The target is a cytosolic fatty-acid binding proteins domain-containing protein from Bagridae.

Target sequence: MDAFIGTWKIIKKVNLDEYLKAIGIDEVSNDVKLTETVSKEGDYVVWKIMNSHHARDMNFILDKVFYDGTLQGRQCFSTINLNGNQLVQVRKWGRNESTIIREVKGNNMIMTLKFGDVEAQRIYEKV

Starting minibinder sequence: SVDADAYDIGLQVADLLDEYNAGKLTPEQFFQKVKDILDDYVAQGKPREDIRTVLELVLQMLRQVAPAVADMLEVWLKGLFGQ

In silico complex, binder last:
Amino acid sequence: MDAFIGTWKIIKKVNLDEYLKAIGIDEVSNDVKLTETVSKEGDYVVWKIMNSHHARDMNFILDKVFYDGTLQGRQCFSTINLNGNQLVQVRKWGRNESTIIREVKGNNMIMTLKFGDVEAQRIYEKV
Amino acid sequence: SVDADAYDIGLQVADLLDEYNAGKLTPEQFFQKVKDILDDYVAQGKPREDIRTVLELVLQMLRQVAPAVADMLEVWLKGLFGQ
């Protein structure tokens, strides 16, 4: 868990438009200048996700289901588990499920986003 | 598992929320349908910790998206657990 603590700025996107389309986002991407800040308060992980227009937080305990805000008007629920060096998030809304895997490699965080047959990546650099 | 139960119940309540926001349910009707789901879950004899996890998840969502219904649910839960 400690490897994820810090501030991360997005530096590369791979196939992200297809992932966003697949989960129902059909307008201009909301991940312009995406920054994520991770801290820990006791057992709680505070994960802030920010772009130039919006901010949202995930506040969670590992292995415990939490309310993960809205996605295009749909309510989302998530669990995040630490599996080796990977944080594995399962995010659900309606009948949909997406798996989001985060791993730190050196000074980079690699986020893999999976939905159905679509796989995308966001690659971050630690600031 | 409690995670599967929490997902399932949270998503059922979210479906009811869609009906409520569409004007298909009054606040009282929405509350009653949520209560029915939670009563059924409690009746399954799950560990008390698991019941608390699911109830807290539902309240976490409703406090943000339907606070009037969350207030009704909190009153009901106090009556249920307060002797």

Every structure and outcome here reflects how a prediction model sees the interface, and none is a laboratory measurement.

Problem: What happens when L55->G is made in helix 3 of the starting binder, the first template?

Solution: The candidate ranks about level, and the template is kept. Neither leucine nor glycine makes lasting contact with the target here, which may explain why removing a whole side chain matters so little.

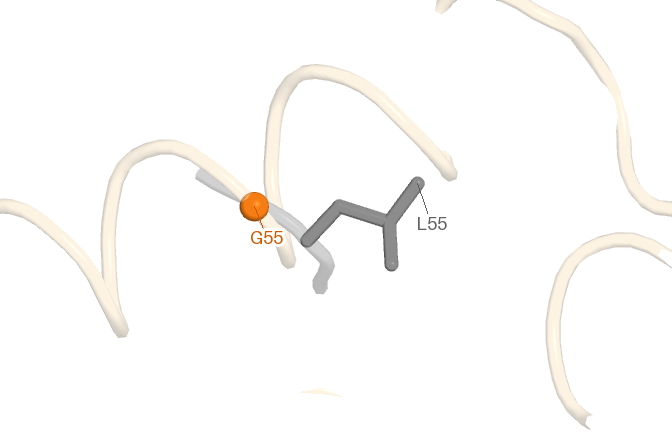
The binder's L55->G, with the old side chain in gray and the new in orange; target residues, blue in close-ups, are too distant to appear. Throughout, dashed lines are the polar contacts of just the one model drawn; the text follows the consensus of the predictions, so the two can differ.

Problem: How does the binder fare with D3->H and D18->Q, both in helix 1?

Solution: Predicted binding is essentially unchanged, so neither is adopted. D3 rests against target V65, whereas H3 leans on target T79. D18 forms a salt bridge with target R74, and neutral Q18 finds no steady partner. The bridge looks dispensable, although the two substitutions could be offsetting each other.

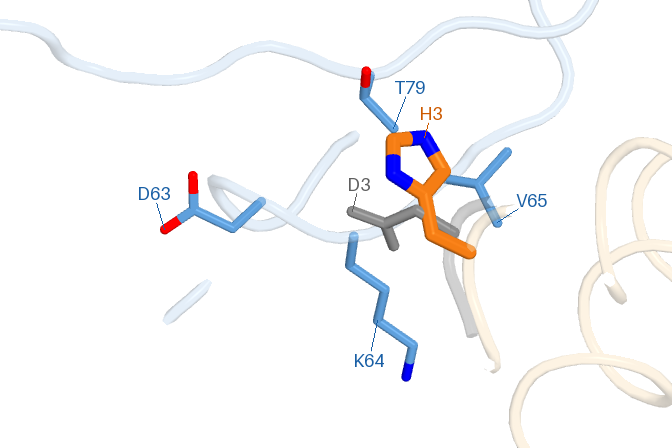
The binder's D3->H beside target D63, K64, V65 and T79.

Problem: What does L57->F do in helix 3?

Solution: It is predicted to diminish binding, and L57 stays. Both side chains touch target V65, F66, Y67 and F77, a largely hydrophobic patch. With phenylalanine, however, binder M61 loses target Q75, while the binder's own V65 gains target Y67. The larger, stiffer ring may displace its neighbours in a space that leucine already fills.

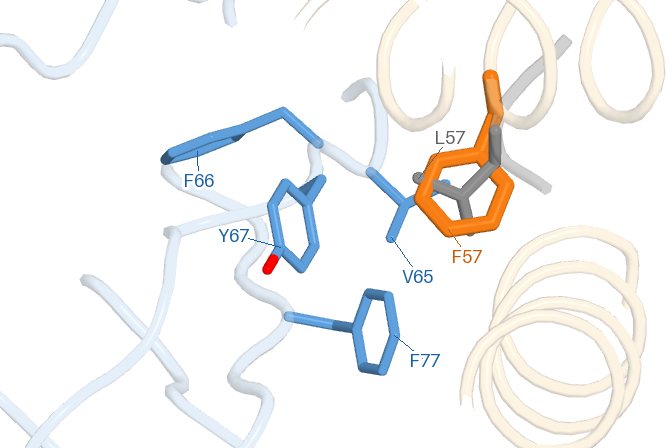
L57->F on the binder, with target V65, F66, Y67 and F77.

Problem: Where does a candidate rank with A6->S in helix 1 and T53->W in helix 3?

Solution: It ranks higher and becomes the template. S6 keeps the alanine's contact with target V65. T53 touches only target K64, while W53 also reaches target I61 and hydrogen bonds to the backbone of target V65. The broader contact could help, but the substitutions arrive together, so neither can take the credit alone.

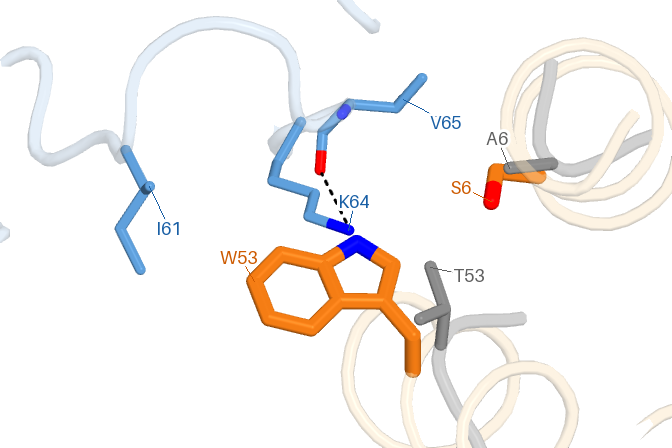
The binder's T53->W and A6->S near target I61, K64 and V65.

Problem: What follows from Q60->I and Q64->E, a turn apart in helix 3?

Solution: By the model, this candidate is far less likely to bind, and the template stands. Both glutamines lie against target Y67, and Q60 hydrogen bonds to its backbone. I60 stays in contact but has no polar side-chain group to make that bond. E64 also stays in contact and adds a hydrogen bond to Y67, while binder L57 loses touch with that tyrosine. The missing backbone bond, the new charge or both may be responsible.

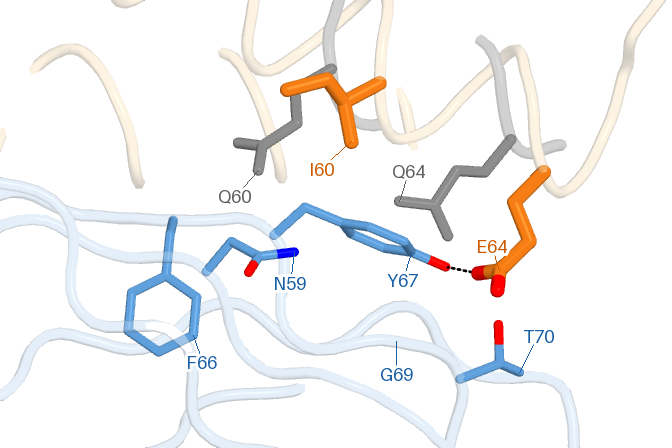
Q64->E and Q60->I on the binder, with target N59, F66, Y67, G69 and T70.

Problem: How does the model judge G10->F in helix 1 together with M61->I in helix 3?

Solution: The pair ranks far lower and is dropped. In the template, G10 just grazes target F77, and M61 lies across target Y67, Q75 and F77. The candidate cannot be placed reliably on the target, so its contacts are unknown. A ring may not fit where glycine sits, and branched isoleucine may lack methionine's flexible reach.

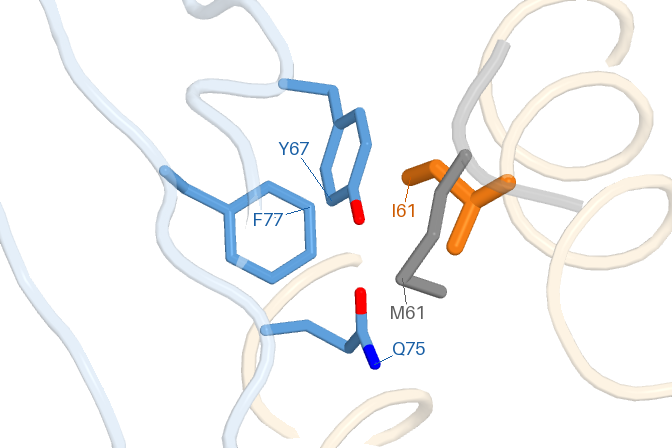
The binder's M61->I among target Y67, Q75 and F77.

Problem: What is the effect of pairing G10->Y with L57->F?

Solution: Predicted binding falls sharply, leaving the template as it is. The model settles on no bound arrangement. Both binder positions face target F77 in the template, so two added rings could crowd it. L57->F is already unfavorable alone, and the steeper fall here suggests, without isolating it, a further cost from bulk at position 10.

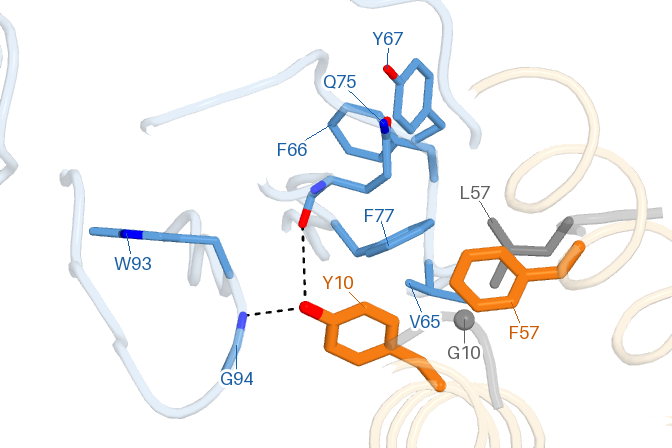
The binder's L57->F and G10->Y, with target residues including V65, F66, Y67, F77 and W93.

Problem: How does the ranking respond to L17->F in helix 1 combined with W53->T in helix 3?

Solution: The candidate ranks higher, and both substitutions pass into the template. F17 lies against target Q75, as leucine does, perhaps offering the glutamine a broader, flatter surface. The restored T53 gives up target I61 and the backbone bond to target V65, and only brushes target K64. The tryptophan's extra contacts are therefore not essential to a high rank, though each substitution's share remains unresolved.

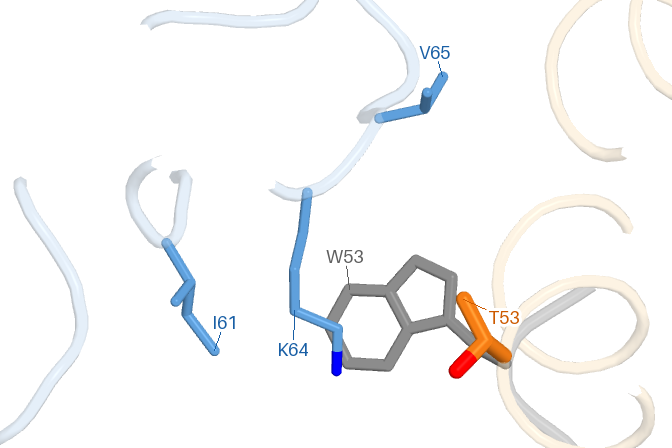
W53->T on the binder, next to target I61, K64 and V65.

Problem: What comes of Y7->R and L11->S, both in helix 1?

Solution: They are predicted to diminish binding greatly, and neither is kept. In the template, Y7 nestles among target V65, F77, S78, T79 and K92, hydrogen bonding to the T79 side chain and the backbones of T79 and V90. Binder L11 covers target F77, K92 and W93. No dependable complex emerges for the candidate, plausibly because arginine cannot reproduce the tyrosine's fit and serine is too small and polar to replace leucine.

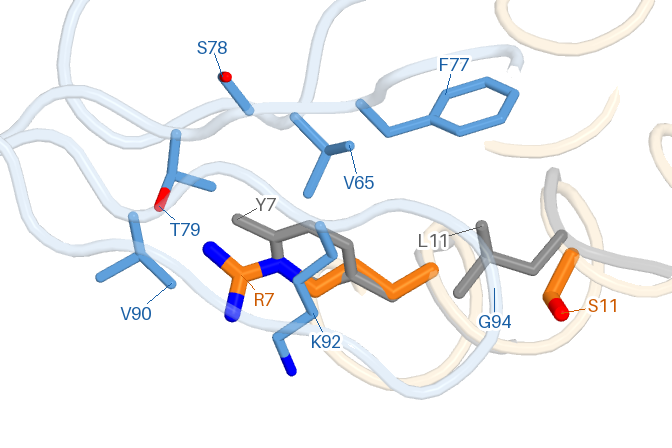
The binder's Y7->R and L11->S laid onto the template's pose, with target V65, F77, S78, T79, V90, K92 and G94.

Problem: Where do L11->E in helix 1 and Q60->L in helix 3 leave the binder?

Solution: It ranks far below the template, which is retained. E11 leaves target F77, K92 and W93 to touch target G94 and hydrogen bond to its backbone. L60 loses the backbone bond to target Y67 and hardly reaches that residue, and binder F17 parts from target Q75. The new polar contact seems a poor exchange for losses on both helices.

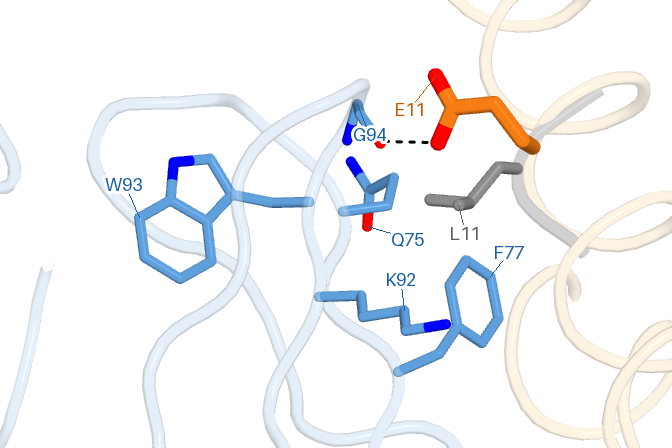
The binder's L11->E with target Q75, F77, K92, W93 and G94.

Problem: How does G79->K in helix 4 affect the prediction?

Solution: The rank hardly moves, and G79 remains. Neither residue has a stable contact with the target, so the added length and positive charge probably go unfelt at the interface.

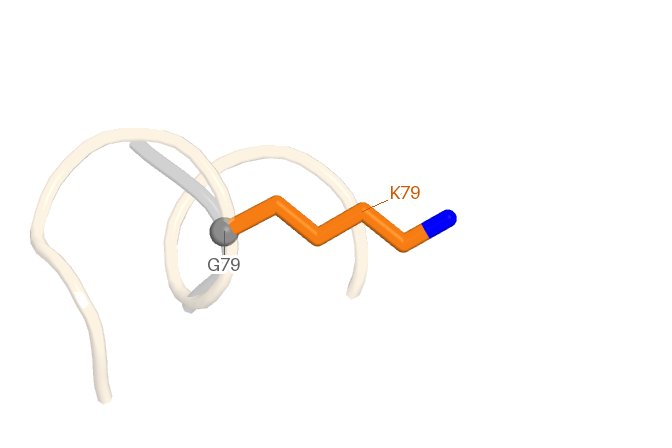
G79->K on the binder, with no target residue near enough to draw.

Problem: What does the model make of F17->Q in helix 1 with M61->H in helix 3?

Solution: It finds the candidate much less likely to bind, so the template carries on. F17 and M61 both meet target Q75 in the template, and M61 also touches target Y67 and F77. The candidate's placement is too uncertain to read. Both replacements are more polar, so a loss of hydrophobic cover over this patch is a reasonable guess.

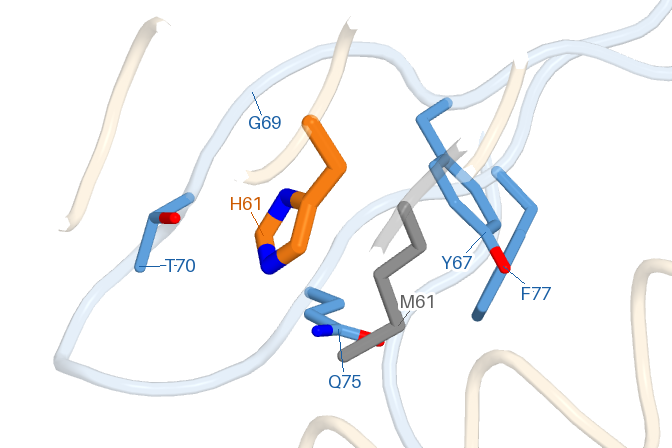
The binder's M61->H beside target Y67, G69, T70, Q75 and F77.

Problem: How does a candidate fare with Y7->E in helix 1 and V65->M in the binder's helix 3?

Solution: It ranks much lower and is set aside. The model offers no trustworthy complex. Binder V65 only skims target Y67 and Q75 in the template, whereas Y7 is extensively packed and hydrogen bonded. Losing the tyrosine is the likelier cause, although crowding by methionine cannot be excluded.

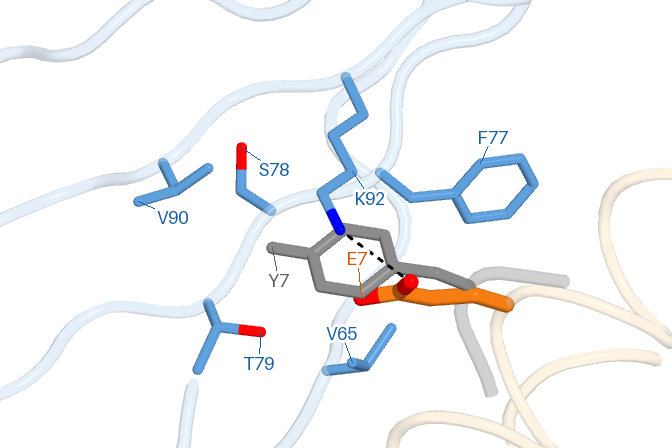
Y7->E on the binder, amid target V65, F77, S78, T79, V90 and K92.

Problem: What happens when the current template takes L57->F in helix 3 along with A68->E in helix 4?

Solution: Predicted binding drops steeply, and both are discarded. F57 keeps target V65, F66 and F77 and adds target Y67, which binder V65 now also contacts. On helix 1, though, Y7 loses target S78 and its bond to the target V90 backbone, and L11 loses target K92. Position 68 has no steady target contact in either form, so suspicion falls mainly on the ring shifting the binder.

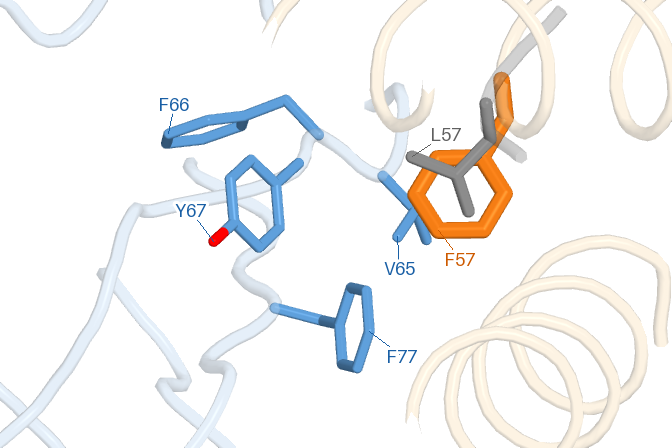
The binder's L57->F against target V65, F66, Y67 and F77.

Problem: What is the result of D3->V, near the start of helix 1?

Solution: It is predicted to boost binding, and the candidate becomes the template. Both residues touch target V65, but valine offers that nonpolar side chain a hydrophobic partner in place of a charge, which may account for the gain. The salt bridge from binder D18 to target R74, missing in the previous template, also returns.

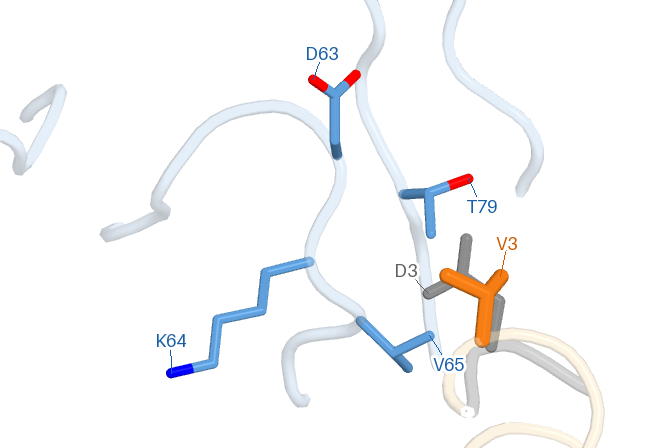
D3->V on the binder, with target D63, K64, V65 and T79.

Problem: How do V3->Y and L11->W, both in helix 1, change the ranking?

Solution: They send it far lower, so V3 and L11 stay. Each ring keeps the earlier contacts and adds another, Y3 with target T79 and W11 with target Q75. Binder T53 and V65 also settle against target K64 and Y67, respectively. Yet binder Y7 loses target S78 and its hydrogen bonds to the side chain and backbone of target T79. Extra contact apparently cannot make up for unseating this tyrosine.

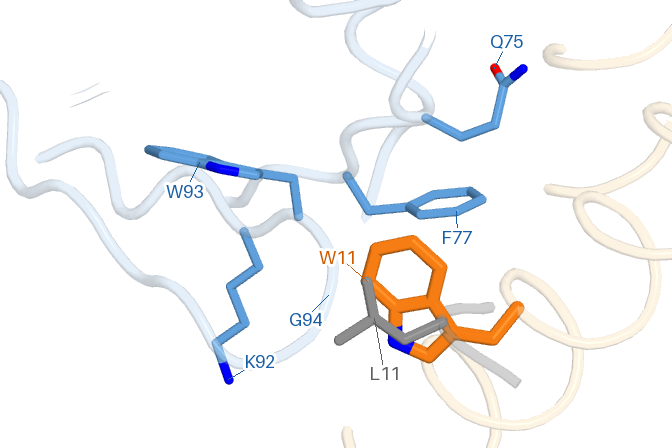
The binder's L11->W near target Q75, F77, K92, W93 and G94.

Problem: What does S6->F do in helix 1?

Solution: Binding becomes far less likely, by the model, and S6 is retained. Serine sits against target V65, as alanine does in the starting binder, but with phenylalanine no convincing placement is found. Since both small residues are accommodated, the gap is probably too narrow for a ring.

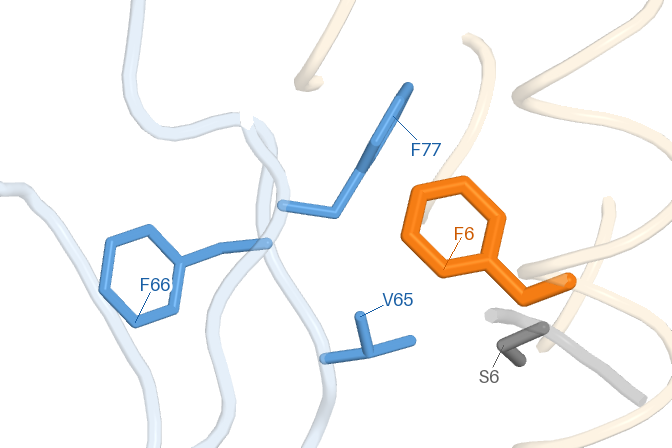
S6->F on the binder, beside target V65, F66 and F77.

Problem: Where does D15->E in helix 1 place the candidate?

Solution: It roughly ties with the template and is not carried forward. D15 makes only glancing contact with target R74 and R95, and the longer E15 holds no steady contact. The salt bridge between binder D18 and target R74 disappears, again with little effect, suggesting that it contributes little.

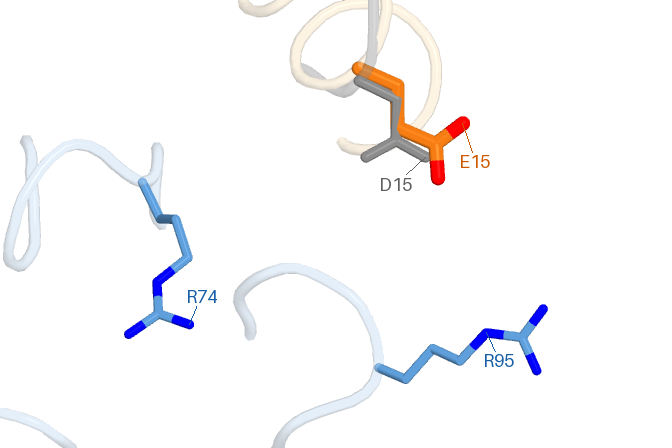
The binder's D15->E with target R74 and R95.

The best design overall carries D3->V, A6->S and L17->F, ranks far higher than the starting binder and has a confidently predicted interface.

Its sequence: SVVADSYDIGLQVADLFDEYNAGKLTPEQFFQKVKDILDDYVAQGKPREDIRTVLELVLQMLRQVAPAVADMLEVWLKGLFGQ

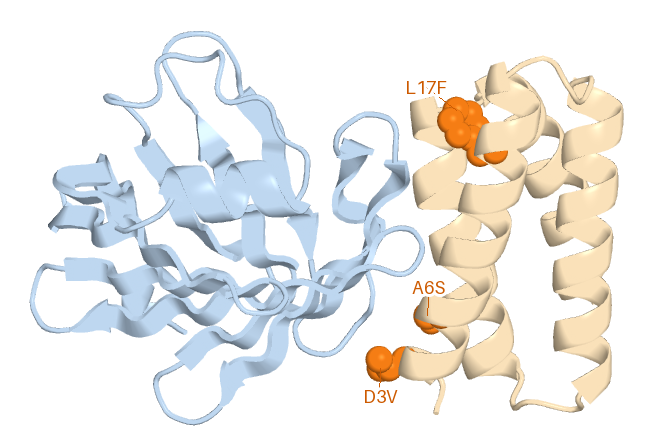
The whole final complex, with the target in pale blue, the binder in pale orange and side chains that differ from the start as orange spheres.

The predictions favor a binder that lays helices 1 and 3 over the target surface around V65, Y67, Q75 and F77. On helix 1, they favor tyrosine at position 7, packed near target F77 and hydrogen bonded to target T79 and the V90 backbone, with leucine at 11. On helix 3, they favor leucine at 57, flexible methionine at 61, and glutamines at 60 and 64 against target Y67, with Q60 bonding to its backbone. Apart from position 57, these preferences are inferred from paired substitutions.

Around that core, the model prefers valine to aspartate at binder position 3 and a small residue at 6. Paired substitutions also point to glycine at 10 and a hydrophobic residue such as phenylalanine at 17. Binder positions 15, 18, 55 and 79 appear tolerant of the changes tried. The predictions argue against large rings at 6, 10, 11 or 57, polar replacements at 11 or 61, and anything that dislodges Y7, even when it adds contacts elsewhere.